Nanobody Substitutions Against a Biotin-Requiring Enzyme

The binder covered a patch of strands and loops on a biotin-requiring enzyme, where prolines and aliphatic side chains lay alongside a glutamate and an arginine. All structures and changes in binding described here were computed, and none was checked by experiment.

The target, possibly one domain of the enzyme: MTQVPFPALSRKDPTARGVVATWFVRDGERVEAEQVLAEVQVDKVTVEVPAPTAGVVTLLVEEGAEAAQGDVIATISRNDARPYGA

The starting nanobody: EVQLVESGGGLVQPGGSLTLSCAASGFTFRIYSMAWYRQAPGKKRELVAGITSFGYTEYADSVKGRFTISRDNAKNSVYLQMNSLRAEDTAVYYCAAQITFTSFDEEKFDYWGQGTLVTVSS

Here is the predicted structure of the unmutated complex.
């Protein structure tokens, strides 16, 4: 299980809280590595958050909710068990 | 497959200049944050400069005003311009990449190059 942290957008103030401005994916959706999951914001800085791995994403923070820089805002799981179909 | 290939190292006199390049492949370069690290003999590997995917830069105090990190997303490359070189800048210089930026701490980097040697001597 891979954690997706809120990136450190404000290096001058690491205690500044931000928001998850937009989710581009739904809870439980399959994502690819490097796929953009969200836009997040601290003060006037907005940054895209890419998926570090492929898998099924679980969203931990609602759109518009506050989060601290470094907080885990999503997880990605590779528990994609596919039955033999051939 | 991810590759980071450093180049531009060599022998240079004190006060001289050198430009290091790091060519990246195997990942979407524009979304990664990049750094240069260096390791001198008998010393711990240390951050020299970092540049995030969104353009924010940081420098070690020992290189501020002398070194400049930059990136070119069209060429999938990161650069380190080194001016006013000193003997203490002698080290192997490494390029490193991370996808999710939380800090430039060494353990946050997913991919590392093999390094290029810079020797500053009279």
């Amino acid at each position: 299980m891979t954690q997706v942290p809120f990136p450190a957008l404000s290096r001058k103030d690491p205690t500044a809280r931000g928001v998850v401005a937009t989710w581009f994916v739904r809870d439980g959706e399959r994502v690819e590595a490097e796929q953009v999951l969200a836009e997040v914001q601290v003060d006037k800085v907005t940054v895209e958050v890419p998926a570090p791995t492929a898998g099924v994403v679980t969203l931990l923070v609602e759109e518009g909710a506050e989060a601290a820089q470094g907080d885990v805002i999503a997880t990605i799981s590779r528990n994609d068990a596919r039955p033999y179909g051939a | 497959e991810v590759q980071l290939v450093e180049s531009g190292g060599g022998l240079v006199q004190p006060g001289g200049s050198l430009t290091l390049s790091c060519a990246a492949s195997g990942f979407t370069f524009r979304i990664y944050s990049m750094a240069w690290y260096r390791q001198a003999p008998g010393k711990k590997r240390e951050l020299v400069a970092g540049i995030t995917s969104f353009g924010y830069t940081e420098y070690a105090d020992s290189v501020k005003g002398r070194f400049t990190i930059s990136r070119d997303n069209a060429k999938n490359s990161v650069y380190l311009q080194m001016n006013s070189l000193r003997a203490e800048d002698t080290a192997v210089y490494y390029c490193a990449a991370q996808i999710t930026f939380t800090s430039f701490d060494e353990e946050k980097f997913d991919y590392w190059g093999q390094g290029t040697l810079v020797t500053v001597s009279s």

Residues are numbered sequentially along each chain, not by an antibody scheme. Every substitution was made in the binder, on the running best, which was initially the starting design.

1. T102R replaced a CDR3 threonine that rested against target P5. Once it was made, the predicted interaction was severely undermined. No reliable bound arrangement emerged; a long, charged side chain may have suited the nonpolar proline ring poorly.

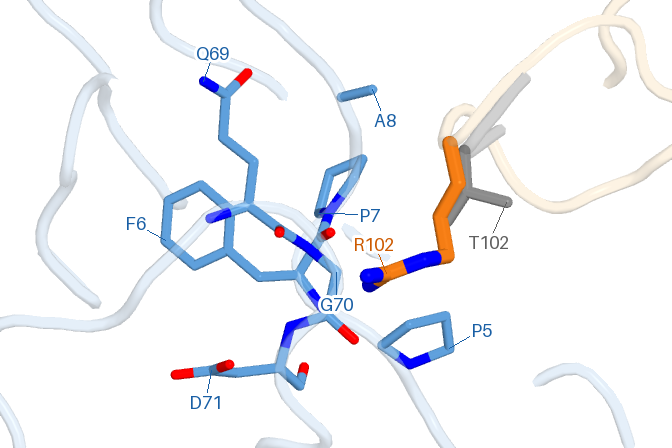
T102R overlaid on the earlier pose near target P5, F6 and P7, with the old side chain gray, the new one orange and target residues blue. The close-ups each come from a single predicted structure, whose polar contacts are dashed; the text counts only contacts that most of the models share.

2. I31V shortened a CDR1 residue that touched target E34 and P50. The prediction was a large regression from the running best. The binder could not be placed with confidence, perhaps because valine reached too little of that surface.

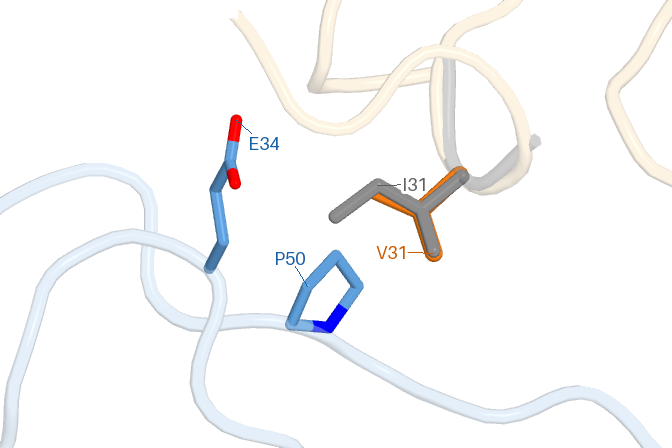
I31V overlaid on the earlier pose, with target E34 and P50.

3. F54I removed a CDR2 ring that lay against target L9 and V47. Carrying it, the binder was expected to attach far less firmly. Its contacts were uncertain, but the result suggested that hydrophobicity alone could not replace a broad, flat ring.

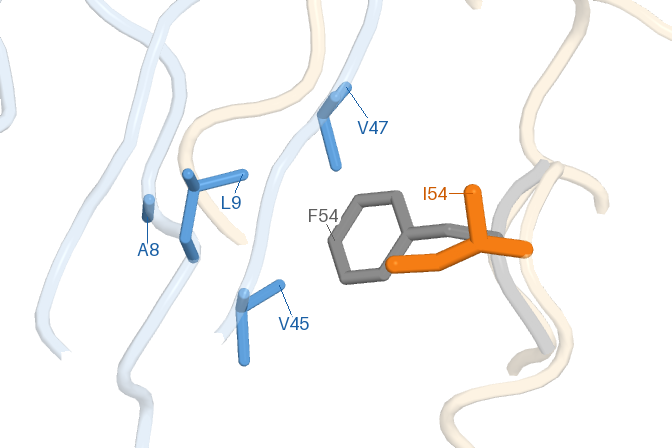
F54I overlaid on the earlier pose, with target L9 and V47.

4. I99P/F101L/T102D altered CDR3. I99 had touched target E34, P50 and P52, and T102 target P5; F101 had contacted target A8 and R11, with a backbone-to-backbone hydrogen bond to A8. Following these substitutions, the modelled complex showed greatly impaired binding. No dependable structure resulted, and no single substitution could be blamed.

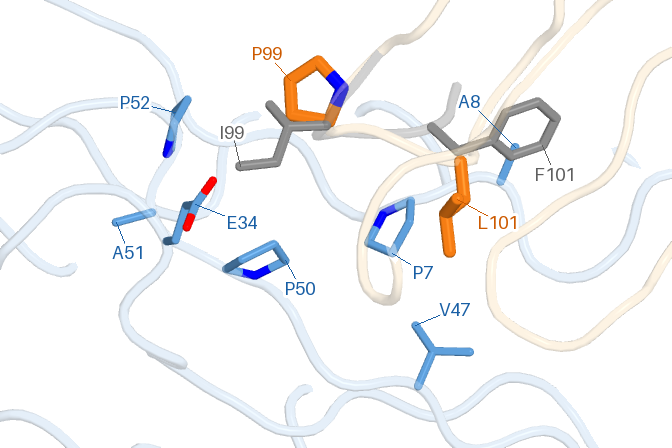
F101L and I99P overlaid on the earlier pose, with target A8, P50 and P52.

5. T28Y/F101I changed a CDR1 threonine hydrogen-bonded to target E34 and the ring beside target A8 and R11. The variant lost much of its predicted affinity. Its placement was unresolved; added bulk at 28 or the missing ring at 101 could have been responsible.

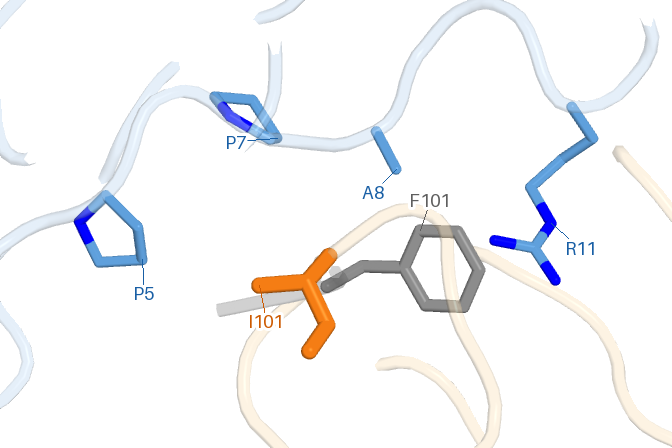
F101I overlaid on the earlier pose, with target A8 and R11.

6. Y56F/F101H/T102K changed a CDR2 tyrosine lying against target R11, along with the CDR3 contacts to target A8, R11 and P5. With these substitutions, computed affinity fell steeply. No trustworthy contacts emerged. The positive charge at 102 recalled variant 1, although its effect was not isolated.

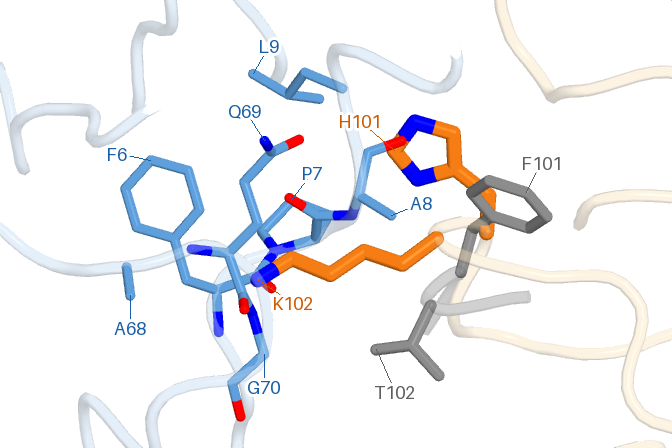
F101H and T102K overlaid on the earlier pose, with target P7, A8 and L9.

7. Y32W enlarged a CDR1 tyrosine that touched and hydrogen-bonded to target E34. Once it was made, the modelled interaction was greatly weakened. The binder found no convincing position, possibly because tryptophan could not reproduce the tyrosine's hydrogen-bond geometry.

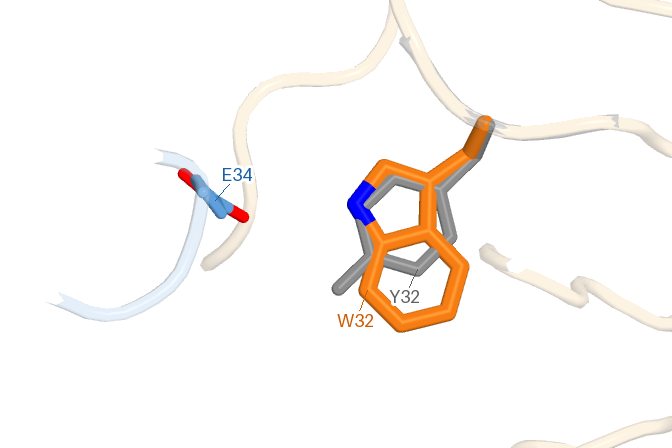
Y32W overlaid on the earlier pose, with target E34.

8. I31K/F101W replaced the isoleucine against target E34 and P50 and the phenylalanine against target A8 and R11. The computed result was a major step back from the running best. Without a credible complex, charge at 31 and bulk at 101 both remained possible causes.

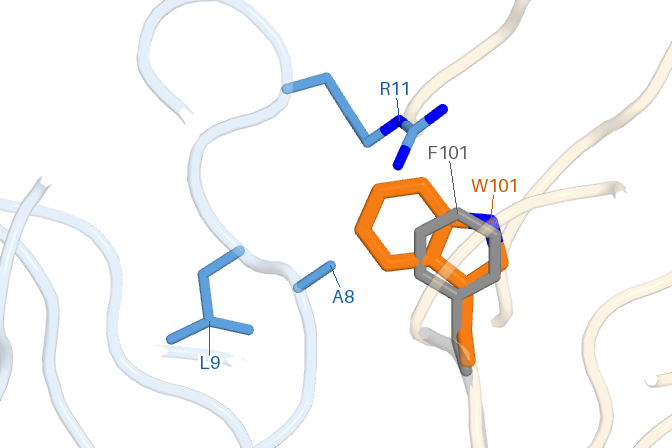
F101W overlaid on the earlier pose, with target A8, L9 and R11.

9. F54D put aspartate in place of the ring on target L9 and V47. Carrying it, the binder was predicted to hold much less firmly. No bound geometry was established; covering nonpolar side chains with a carboxylate would probably be costly.

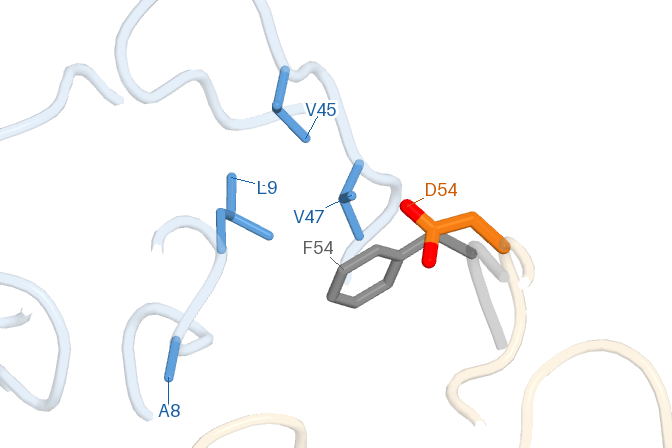
F54D overlaid on the earlier pose, with target L9 and V47.

10. T28Y/Y56A changed the threonine bonded to target E34 and the tyrosine against target R11. Following this pair, predicted binding was badly impaired. The arrangement was again uncertain. T28Y had also appeared in variant 5, but neither variant tested it alone.

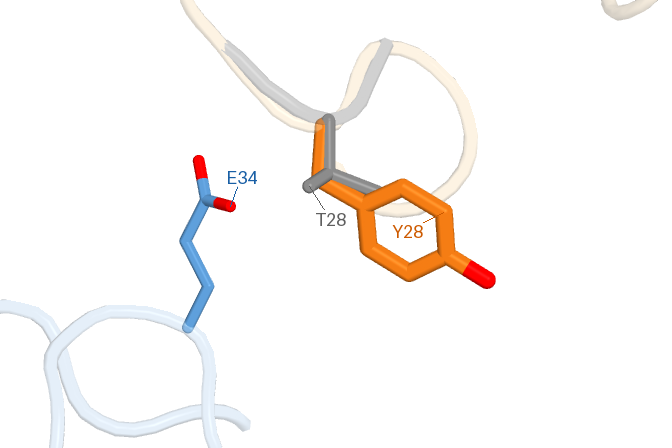
T28Y overlaid on the earlier pose, with target E34.

11. Y32N/E58W/T100I replaced the tyrosine bonded to target E34, a CDR2 glutamate salt-bridged to target R11, and a CDR3 threonine on target P5. The variant suffered a large loss of predicted affinity. It gave no reliable structure. Removing two polar partners was a plausible cause, though the three effects could not be separated.

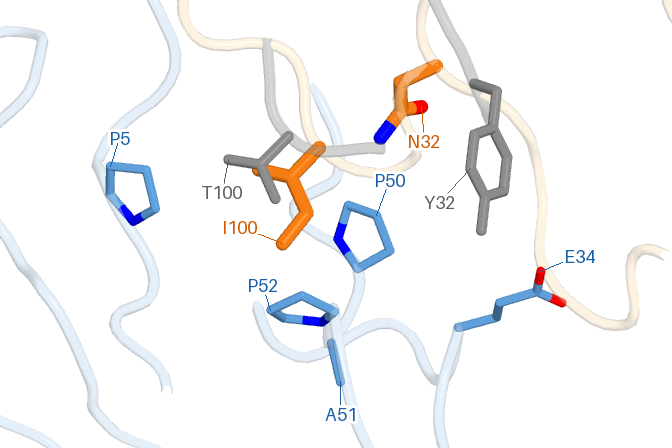
T100I and Y32N overlaid on the earlier pose, with target P5, E34 and P50.

12. T28K, still on the starting design, replaced the threonine that held target E34 through backbone and side-chain hydrogen bonds. With it, predicted affinity rose, and this variant became the running best. K28 kept the backbone bond and lay against E34. Opposite charges may have helped, although no salt bridge was modelled.

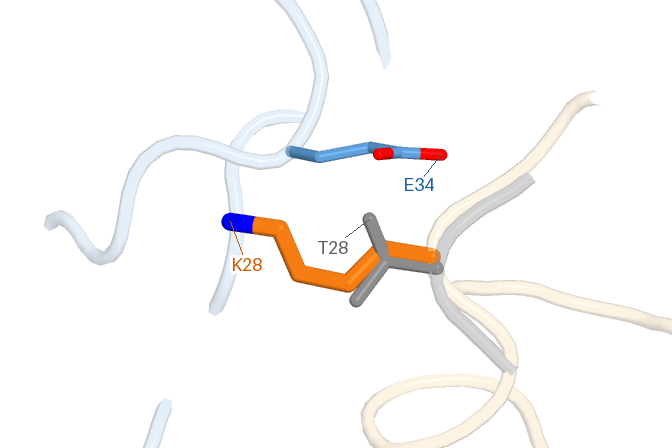
T28K beside target E34.

13. I31L moved the branch point of the side chain touching target E34 and P50. Once it was made, the predicted interaction was greatly strengthened, and L31 was carried forward. Leucine touched the same residues, so the contacts did not explain the gain. Branching farther from the backbone may have fitted better than the shape shared by isoleucine and valine.

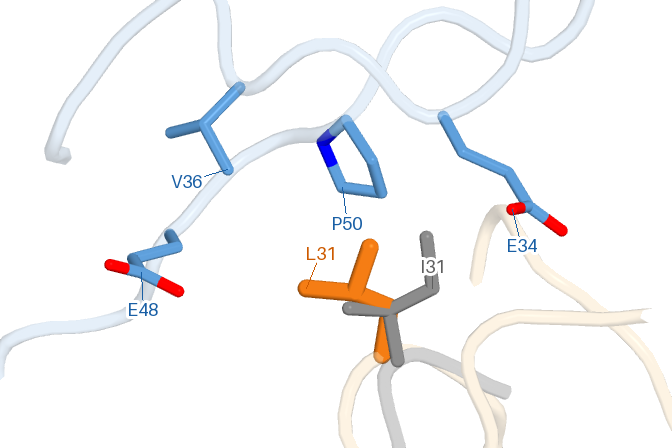
I31L with target E34, V36, E48 and P50.

14. T102E replaced a threonine that touched target P5 and by now also made a backbone hydrogen bond to target R11. The prediction was a regression, and the running best stood. E102 kept the P5 contact but lost the bond. Like variant 1, it suggested that charge was unwelcome beside this proline.

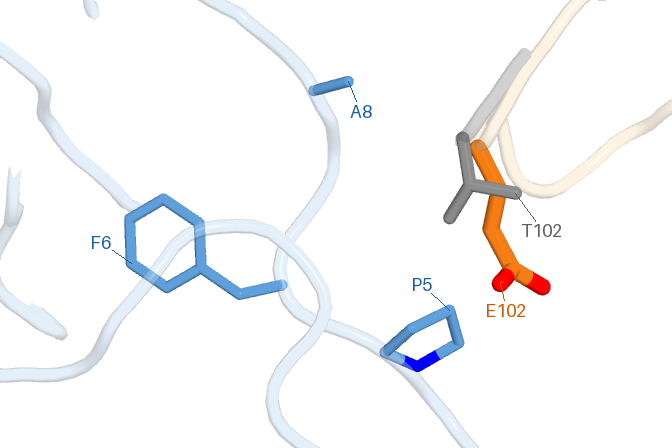
T102E with target P5, F6 and A8.

15. L31F/Y56V/T100I changed the leucine on target E34 and P50, the tyrosine on target R11 and the threonine on target P5. Carrying all three, the binder was expected to attach more firmly, and it became the running best. F31 added target V36, I100 reached target P5, P7, V49 and P52, and V56 made no consistent contact. Binder Y32 and I99 stopped packing against target E34, and T102 lost its bond to target R11. Wider nonpolar contact probably outweighed these losses, though no substitution could be credited alone.

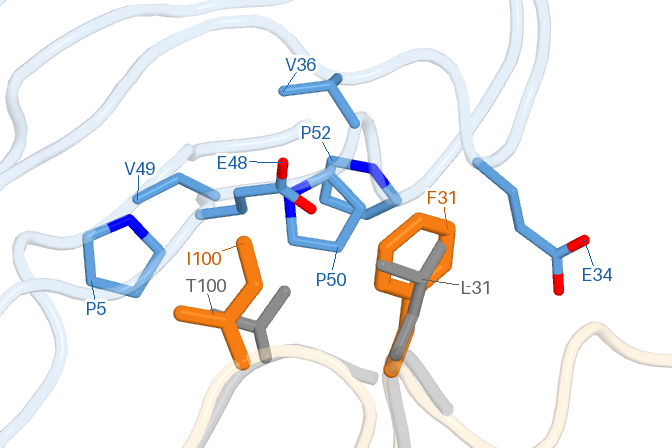
T100I and L31F with target P5, V36, V49, P50 and P52.

16. K28T reverted the lysine that lay against target E34 and bonded to it through the backbone. Following the reversion, predicted binding was essentially unchanged, so K28 stayed. T28 made both of its former hydrogen bonds, while binder Y32 lost its own to E34. Lysine's earlier advantage apparently depended on the surrounding residues.

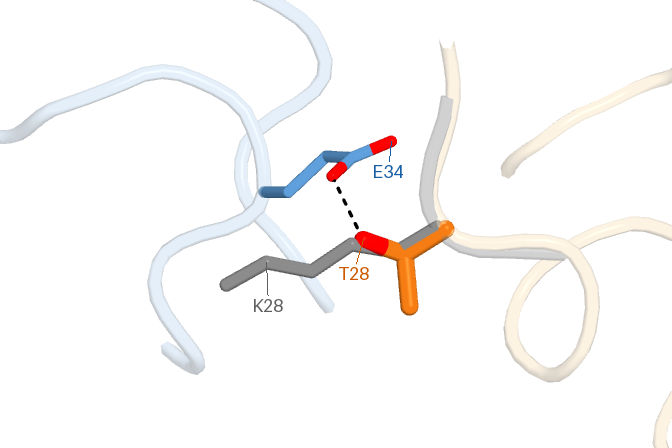
K28T beside target E34.

17. F101M exchanged the ring against target A8 and R11 for a flexible chain. The variant lost predicted affinity and was set aside. M101 retained the backbone bond to A8 and the contact with R11 but no longer packed against A8, suggesting that the ring filled this site more completely.

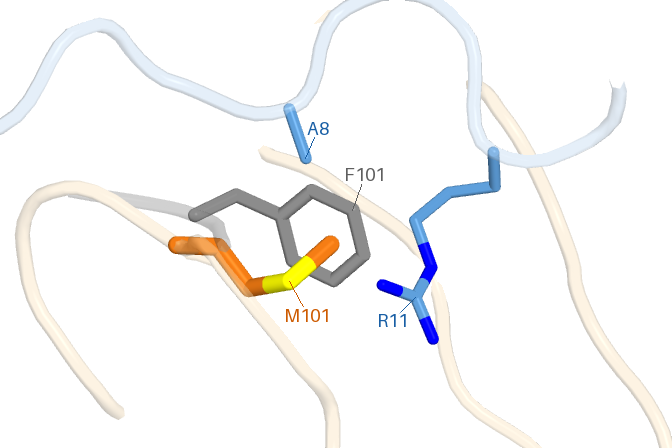
F101M with target A8 and R11.

18. Y32R replaced the tyrosine hydrogen-bonded to target E34. With it, computed affinity fell sharply, and Y32 was retained. No convincing complex formed in the model. Although arginine can pair with glutamate, tyrosine's shape and hydroxyl placement seemed to matter more than complementary charge.

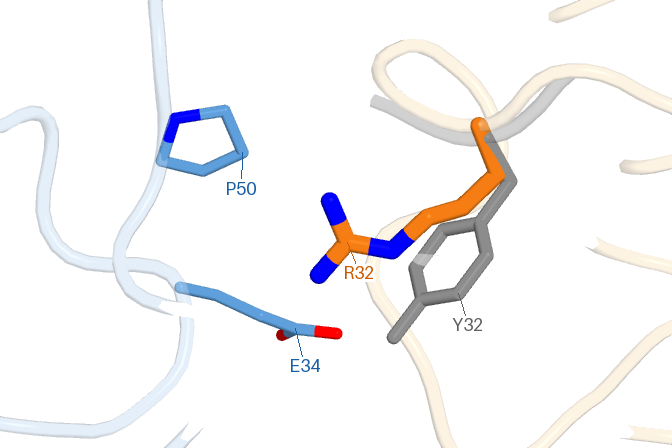
Y32R overlaid on the earlier pose, with target E34 and P50.

19. F31L/T102L changed the ring on target E34, V36 and P50 and the threonine on target P5. Once both were made, the predicted interaction was strengthened, and both were kept. L31 gave up V36, L102 rested on P5, and binder Y32 regained its packing against E34. A better nonpolar match at 102 or more room in CDR1 could have explained the gain.

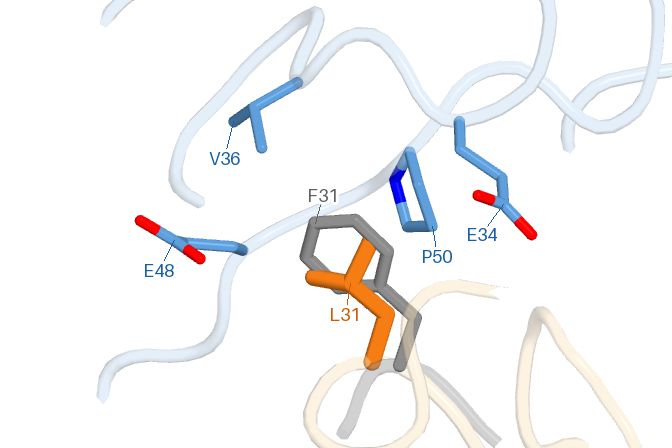
F31L with target E34, V36 and P50.

Variant 19 was the best overall. It differed from the start by T28K/I31L/Y56V/T100I/T102L and was predicted to bind far better, with a confidently modelled interface.

Its sequence: EVQLVESGGGLVQPGGSLTLSCAASGFKFRLYSMAWYRQAPGKKRELVAGITSFGVTEYADSVKGRFTISRDNAKNSVYLQMNSLRAEDTAVYYCAAQIIFLSFDEEKFDYWGQGTLVTVSS

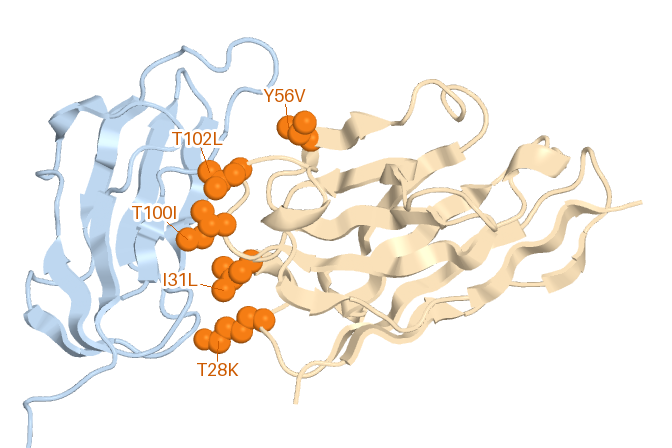
The whole final complex, with the target pale blue, the binder pale orange and side chains that differ from the start as orange spheres.

The predictions favored nonpolar side chains over the target's prolines. In the final model, binder I99 covered target P50 and P52, I100 spanned target V4, P5, P7, P50 and P52, and L102 met target P5, although I100 and L102 arrived only alongside other substitutions. The clearest single gain came from leucine at binder position 31, against target E34 and P50. Phenylalanine was preferred at 54, on target L9 and V47, and at 101, on target A8 and R11.

The target's charged residues had polar partners. Binder Y32 and the backbone at 28 hydrogen-bonded to target E34, with lysine at 28 matching or bettering threonine. Binder E58 and R30 formed salt bridges to target R11 and E48 respectively, though neither was probed alone. Position 56 needed no steady contact in the final design.

The predictions argued against charge at binder position 102, valine or isoleucine at 31, loss of the ring at 54 or 101, and tryptophan or arginine in place of Y32.